Editing a minibinder against DnaJ homolog subfamily C member 24-like

The target was DnaJ homolog subfamily C member 24-like, from Hymenoptera.

Target sequence: MSEESFTNYYEILGCDRDSTYEDLKQAYHELVLRYHPDKISATGSSDANKFRKIDEAWKILRDPCLRRQYDVEFKQAELEADCELVYAKLKPEELETTGENNAMSYPCRCGSSYSVNIEDLREKNNVLHIYCEECTFMIIVET

Starting binder: SYYYELSREIKRFVLENVNRDKEATIEMLRYAREVILMVPSKTARLIAEKLEEIERNYDAMSPERRVEMSRIILDDMEELIRKANN

This is the structural model for those sequences.
């Protein structure tokens, strides 16, 4: 498996990591009003994905035990990002289509290529770390 | 920094000995693995895996391939340690 991802739940709620429970709850409620499924029936599937991500973030961050576990994982991901060999930092539109119907690609310095699962690109506010199979350089894709 | 200079010395030793002294080379590759695993990242773990692959495939690789793979991986190790000290 050459791909890792870490979902930034604070960014999904428009909050920072130091936010209080009340700040997170208020942000959640405001976002729910905007993207609730009752409104999505009139707008489309893109807003349904946004609501699902908002709900996922709230379920983790509302629970003190789950939030603490998530914050440890967040700090670990930050530490690892500081000590990586990064070839490129990309947006999804910078990836190339392939002959394969469920993956995008990007050429590596070593002559191989990175393969990015299209499903992972659909998640917004996510950071994907994709590693080359042949060398040790990785790319960062920000969705 | 001490670890950056150490990584450069490891690289020099391996490239000089990879086709002259198998036991010394493998011992140094194992030491390199210990050094790189002090860096807390997936890149460091991948470098450690590649160093181990050189050891495992030592006899199966041509002399030219041994030098090529050692240089590539040890260059990456040097660069990661340089970055980690910044």
């Amino acid at each position: 498996m050459s791909e890792e991802s870490f979902t930034n739940y604070y960014e999904i709620l428009g909050c920072d990591r130091d936010s209080t429970y009340e700040d997170l709850k208020q942000a959640y409620h405001e976002l729910v009003l905007r993207y609730h499924p009752d409104k999505i029936s009139a707008t489309g599937s893109s807003d349904a994905n946004k609501f699902r991500k908002i709900d996922e973030a709230w379920k983790i961050l509302r629970d003190p035990c789950l939030r603490r576990q998530y914050d440890v994982e967040f700090k670990q991901a930050e530490l690892e990002a500081d000590c990586e060999l990064v070839y490129a930092k990309l947006k999804p539109e910078e990836l190339e289509t392939t002959g394969e119907n469920n993956a995008m690609s990007y050429p590596c310095r070593c002559g191989s290529s990175y393969s990015v699962n299209i499903e992972d690109l659909r998640e917004k506010n996510n950071v994907l770390h994709i590693y080359c199979e042949e060398c040790t350089f990785m790319i960062i894709v920000e969705t | 920094s001490y670890y950056y200079e150490l990584s450069r010395e490891i690289k020099r030793f391996v490239l000089e000995n990879v086709n002259r002294d198998k036991e010394a080379t493998i011992e140094m590759l194992r030491y390199a693995r210990e050094v790189i695993l002090m860096v807390p990242s997936k890149t460091a773990r991948l470098i450690a895996e590649k160093l181990e692959e050189i050891e495992r495939n030592y006899d199966a690789m041509s002399p030219e391939r041994r030098v090529e793979m050692s240089r590539i991986i040890l260059d990456d190790m040097e660069e990661l340690i340089r970055k980690a000290n910044n």

All structures here were modeled, and every effect on binding is a prediction drawn from them, not a measurement.

The first variant was Arg45→Tyr, in the binder's third helix, where the arginine had no lasting contact with the target. Once this edit was in the sequence, predicted affinity was about the same. The tyrosine found no partner either, which probably explains why the swap mattered so little. The starting binder remained the working design.

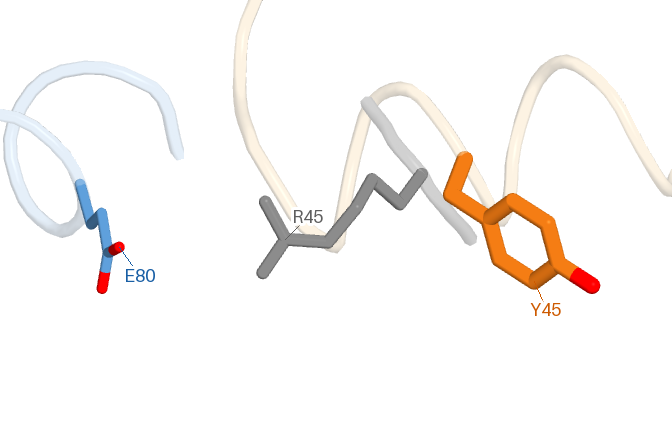
Arg45→Tyr near target Glu80, with the old side chain in gray, the new one in orange and target residues in blue. In every panel, a dashed line is a polar contact in that particular model; the text goes by what most predictions agree on, which may be fewer bonds.

Next came Thr43→Gln, in the same helix. The threonine lay against target Glu84 and Leu85 and hydrogen bonded to both. Our model suggested that the edit hindered recognition of the target, and it was dropped. The complex could not be modeled with confidence, so there were no new contacts to read. In this setting, a longer side chain may have disturbed the threonine's close fit to the target loop.

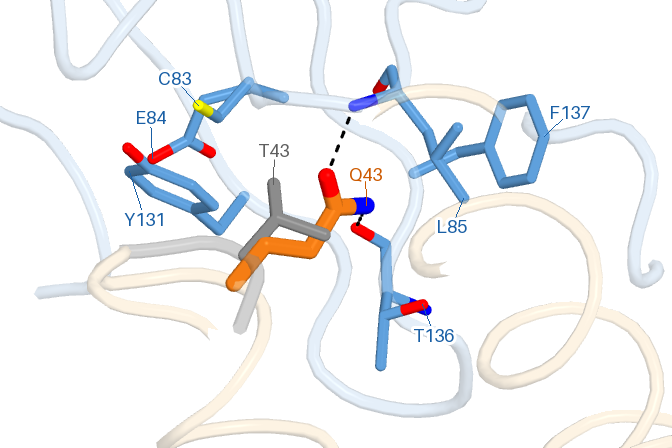
Thr43→Gln with target Cys83, Glu84, Leu85, Tyr131, Thr136 and Phe137.

The following variant combined Pro40→Gly + Glu68→Arg + Leu80→Val. Pro40, in the loop before the third helix, only grazed target Glu80. In the fourth helix, Glu68 had no regular partner, while Leu80 rested on target Cys83, Glu84 and Leu85. The binder bearing these edits was predicted to engage the target far more tightly, and it became the working design.

The backbone of Gly40 hydrogen bonded to target Gln76, Arg68 hydrogen bonded to the backbone of target Cys110, and Val80 kept contact with target Cys83 and Leu85. The binder's Ser41 and Lys42 picked up target Leu79 and Glu80, respectively, while Lys42 lost a salt bridge to target Glu4. A more flexible loop and a smaller side chain at 80 may have let the binder settle differently, but this variant alone could not apportion the credit.

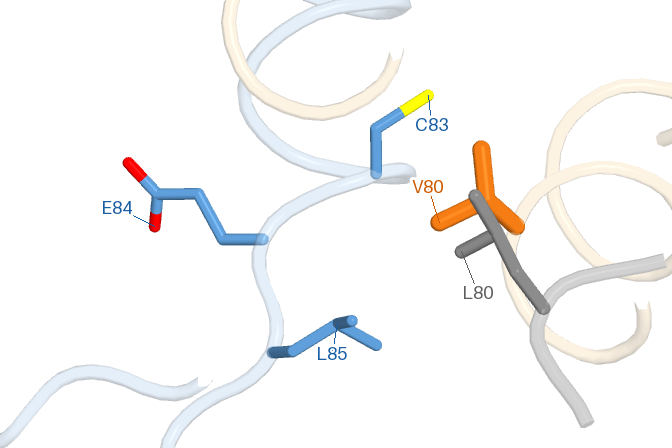
Leu80→Val with target Cys83, Glu84 and Leu85.

Arg68→Glu then reversed one of those edits, removing the arginine that bonded to the backbone of target Cys110. With glutamate back in the sequence, predicted affinity was lower, so Arg68 stayed. Glu68 merely brushed that cysteine. Arginine can donate a hydrogen bond to a backbone carbonyl and glutamate cannot, and a negative charge was probably also a poor neighbor for target Glu134.

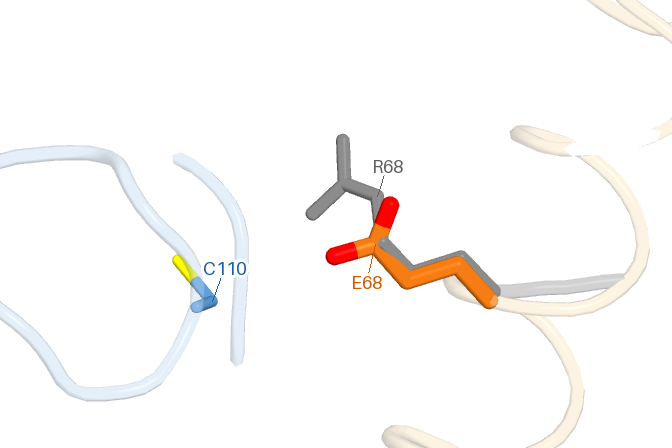
Arg68→Glu beside target Cys110.

Another variant carried Val39→Tyr + Lys42→Arg + Asp76→Glu. Val39, in the second helix, skimmed target Leu79 and Cys83. Lys42 lay against target Tyr131 and bonded through its backbone to target Glu80. Asp76, in the fourth helix, touched target Leu85 and Phe137, formed a salt bridge with target Arg109 and hydrogen bonded to target Thr136. Our model suggested that the combination severely hindered recognition, and it was discarded. No reliable binding arrangement emerged. Every replacement was larger, so crowding was plausible, but no single edit could be blamed.

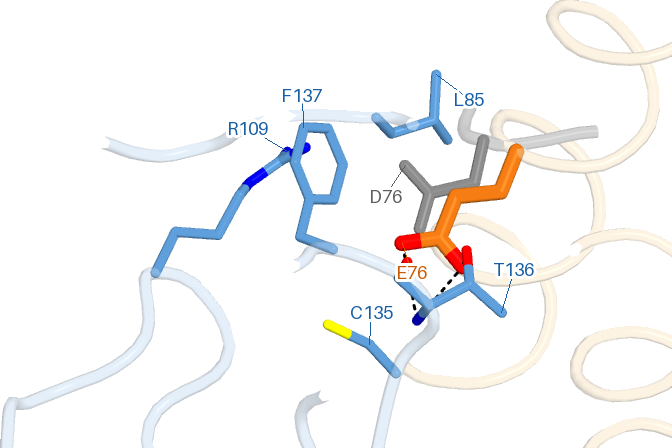
Asp76→Glu with target Leu85, Arg109, Cys135, Thr136 and Phe137.

Thr43→Gln was then tried in the current working design, where the threonine sat against target Cys83 and Leu85 without its original hydrogen bonds. The binder bearing this edit was predicted to engage the target more tightly, and it was carried forward. Gln43 kept both contacts and hydrogen bonded to the side chain and backbone of target Thr136, while the binder's Ile72 gained contact with target Cys135.

The same edit had fared worse in the starting binder. The likely difference was that threonine now had no hydrogen bonds to give up, and the rearranged interface put target Thr136 within reach of a longer amide side chain. An edit's value can depend on the edits made before it.

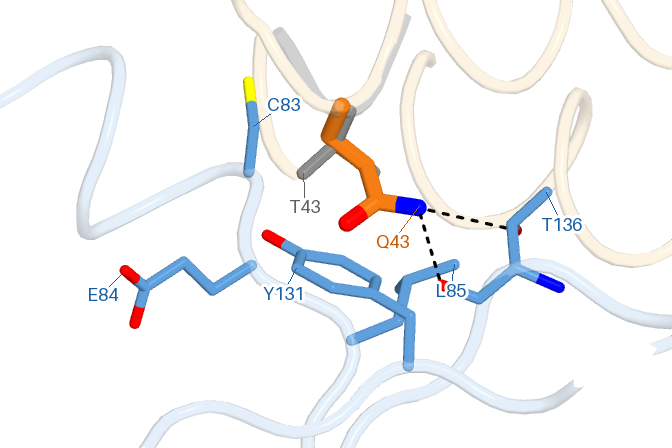
Thr43→Gln with target Cys83, Glu84, Leu85, Tyr131 and Thr136.

Ala84→Leu changed a residue near the end of the fourth helix that had only glancing contact with target Leu79 and Cys83. Once leucine was in the sequence, predicted affinity was higher, and the edit joined the working design. Leu84 settled against target Cys83, although the binder's Lys83 lost contact with target Asp82. The larger hydrophobic side chain probably covered surface that alanine was too short to reach.

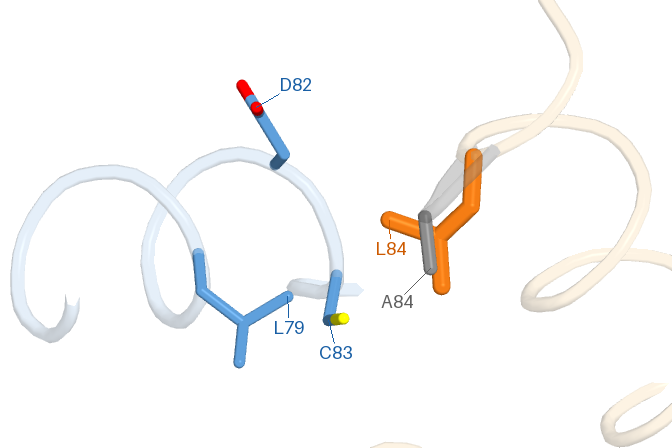
Ala84→Leu with target Leu79, Asp82 and Cys83.

Next was Val39→Leu + Gln43→Thr + Arg68→Ser. Val39 still skimmed target Leu79 and Cys83, and Gln43 bonded to target Thr136. Arg68 by now had a salt bridge to target Glu134 as well as its bond to target Cys110. Our model suggested that these edits greatly hindered recognition, and none was kept. Leu39 hardly reached the target, Thr43 touched target Cys83 and Leu85 without bonding to Thr136, and Ser68 had no stable partner. The binder's Met69 and Ile72 also lost contact with target Glu134 and Cys135, respectively. Shortening two polar side chains together probably loosened the hold on that target loop.

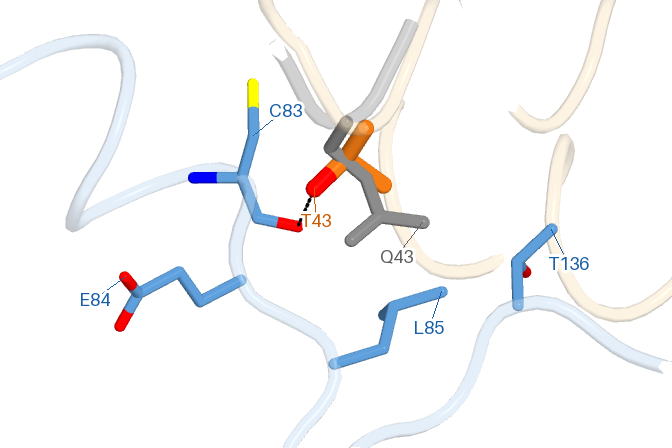
Gln43→Thr with target Cys83, Glu84, Leu85 and Thr136.

Val39→Leu was then made alone, replacing the valine that grazed target Leu79 and Cys83. The binder bearing it was predicted to engage the target about as tightly as the working design, which stayed as it was. Leu39 only brushed target Leu79. Its neutrality here suggested that the previous loss came mainly from positions 43 and 68.

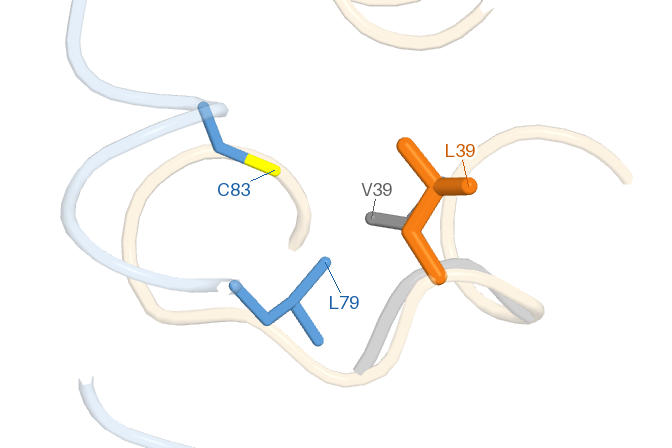
Val39→Leu near target Leu79 and Cys83.

Asp76→Ile replaced an aspartate that lay against target Leu85 and Phe137 and bonded to the side chain and backbone of target Thr136. With isoleucine in the sequence, predicted affinity was lower, and Asp76 was retained. Ile76 touched target Cys135 and Phe137 but could not form those hydrogen bonds. The binder's loop shifted too, with Gly40 losing target Gln76 and Ser41 trading target Leu79 and Cys83 for Glu84. Despite its hydrophobic neighbors, position 76 seemed to need a polar group for the target's threonine.

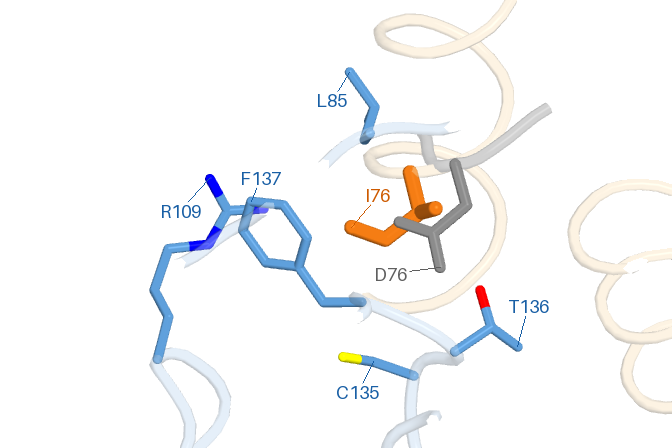
Asp76→Ile with target Leu85, Arg109, Cys135, Thr136 and Phe137.

Arg20→Tyr altered a binder loop residue that had no persistent contact with the target. Our model suggested that the edit did not appreciably affect recognition, and it was not adopted. Tyr20 made no contact either, so the position was probably too remote to matter.

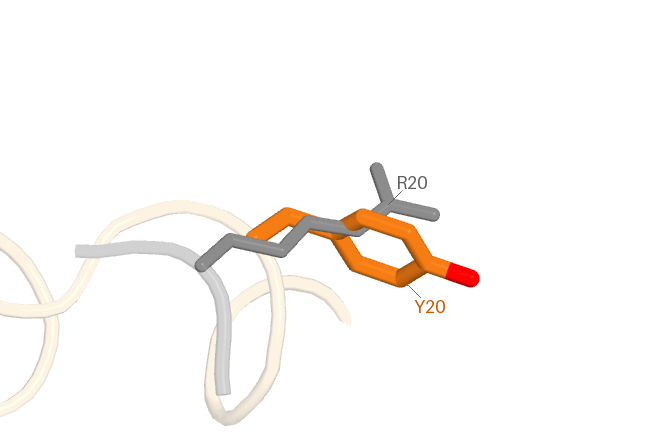
Arg20→Tyr, with no target residue close enough to be drawn.

The next variant was Val39→Leu + Gly40→Pro + Arg68→Ser. Val39 lay at the fringe of the interface, Gly40 bonded through its backbone to target Gln76, and Arg68 held target Cys110 and Glu134. The binder bearing these edits was predicted to engage the target less tightly, and it was set aside. Pro40 kept the backbone bond and added contact with target Leu79, while Leu39 and Ser68 had no lasting partners and the binder's Met69 lost target Glu134. Losing the arginine was the likeliest cause, given the earlier result with glutamate, though a contribution from proline could not be excluded.

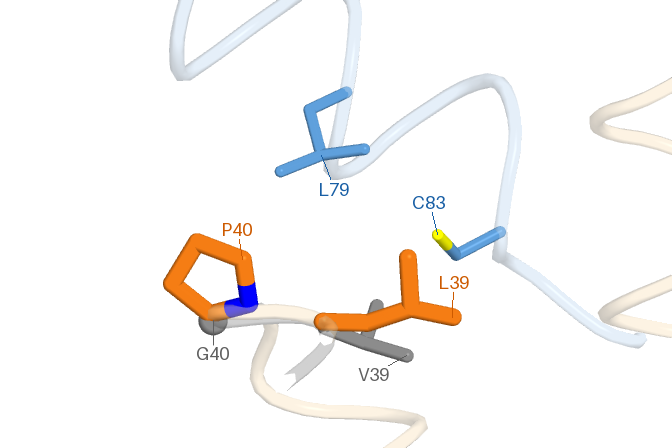
Gly40→Pro + Val39→Leu near target Leu79 and Cys83.

Gln43→Tyr replaced the glutamine that sat against target Cys83 and Leu85 and bonded to target Thr136. Once tyrosine was in the sequence, predicted affinity was much lower, and Gln43 stayed. The modeled complex was too uncertain to interpret. A rigid aromatic ring may have been too bulky for the space between the target's loops, and it lacked the amide that had paired with target Thr136.

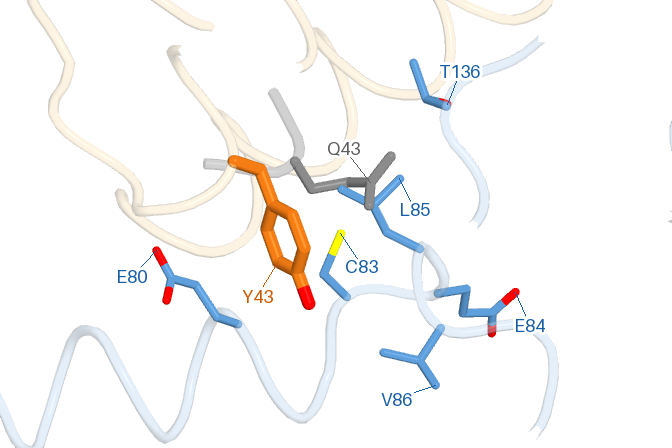
Gln43→Tyr with target Glu80, Cys83, Glu84, Leu85, Val86 and Thr136.

Met69→Arg changed a fourth-helix residue that rested on target Glu134. Our model suggested that the edit left recognition about the same, so the working design kept methionine. Arg69 preserved that contact and added a salt bridge and a hydrogen bond to the glutamate's backbone. The contacts did not explain the lack of gain, though the binder's Arg68 already paired with this glutamate and another charge may have been redundant.

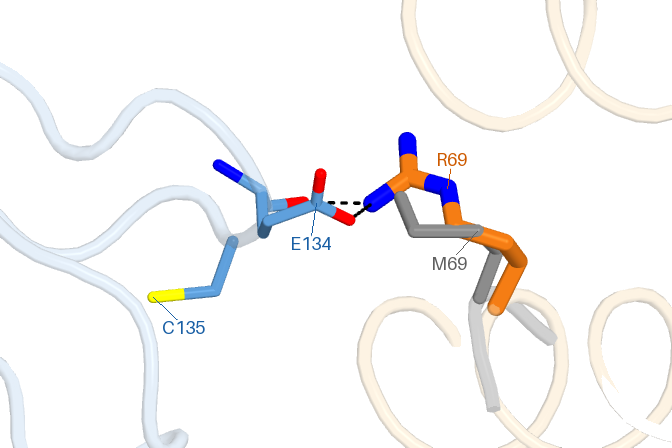
Met69→Arg with target Glu134 and Cys135.

Another combination was Val39→Leu + Lys50→Arg + Lys83→Trp. Val39 grazed target Leu79 and Cys83, Lys50 in the third helix skirted the target loop from Glu133 to Thr136, and Lys83 in the fourth lay against target Cys83 and Leu85. The binder bearing these edits was predicted to engage the target far less tightly, and it was rejected. Its placement on the target was unreliable. Since Val39→Leu had been neutral alone, suspicion fell on the bulky tryptophan, the arginine or both.

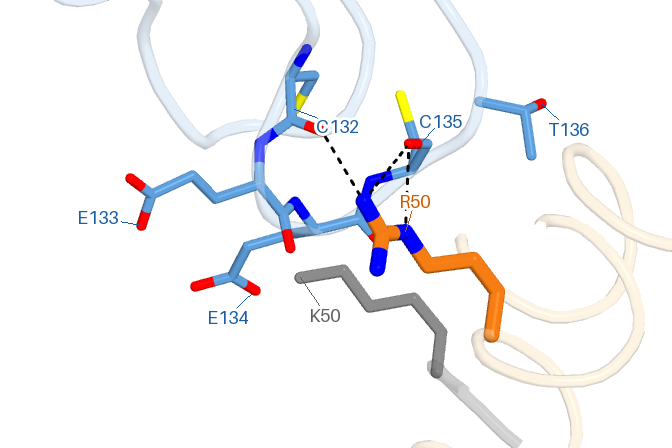
Lys50→Arg with target Cys132, Glu133, Glu134, Cys135 and Thr136.

Ser41→Lys replaced a small loop residue nestled against target Leu79 and Cys83. With lysine in the sequence, predicted affinity was much lower, and Ser41 was retained. Lys41 kept those contacts, reached target Glu80 and hydrogen bonded to the backbone of target Leu79. However, the binder's Gly40 lost its bond to target Gln76, and Val80 came away from target Cys83. The long side chain probably gained its own contacts by displacing its neighbors.

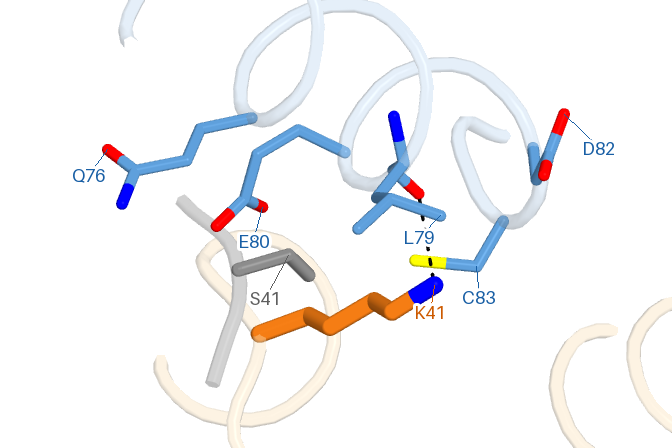
Ser41→Lys with target Gln76, Leu79, Glu80, Asp82 and Cys83.

The best design overall carried Pro40→Gly + Thr43→Gln + Glu68→Arg + Leu80→Val + Ala84→Leu. It was predicted to bind far better than the starting binder, with a confidently modeled interface.

Final binder: SYYYELSREIKRFVLENVNRDKEATIEMLRYAREVILMVGSKQARLIAEKLEEIERNYDAMSPERRVRMSRIILDDMEEVIRKLNN

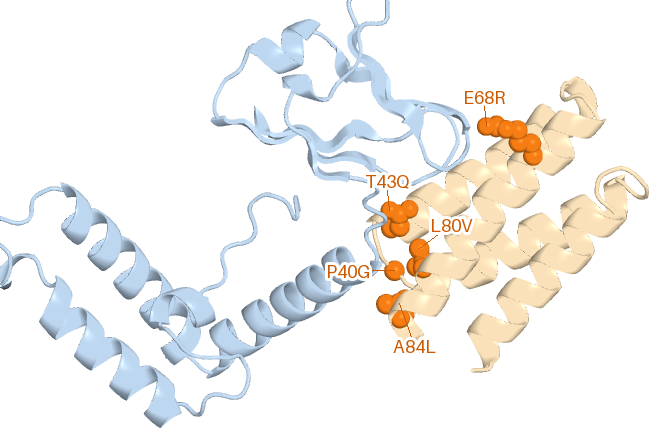
The whole final complex, with the target in pale blue, the binder in pale orange and the side chains that differ from the start as orange spheres.

The predictions favored a binder that gripped two neighboring parts of this target. Around target Leu79, Cys83 and Leu85, they favored a small Ser41 and aliphatic cover from Leu84. Gly40 and Val80 fitted here too, though neither was tested alone. Across target Cys110 and the loop from Glu134 to Phe137, they favored well-placed polar groups: the amide of Gln43 and the carboxylate of Asp76 for target Thr136, and the long, positive Arg68 for target Cys110 and Glu134. Gln43 paid off only after the surrounding interface had changed.

The predictions argued against an aromatic ring at binder position 43, lysine at 41, a hydrophobic replacement for Asp76, an acidic or probably a short residue at 68, and enlarging several interface residues at once. The single edits tried at 20, 39, 45 and 69 offered no predicted gain.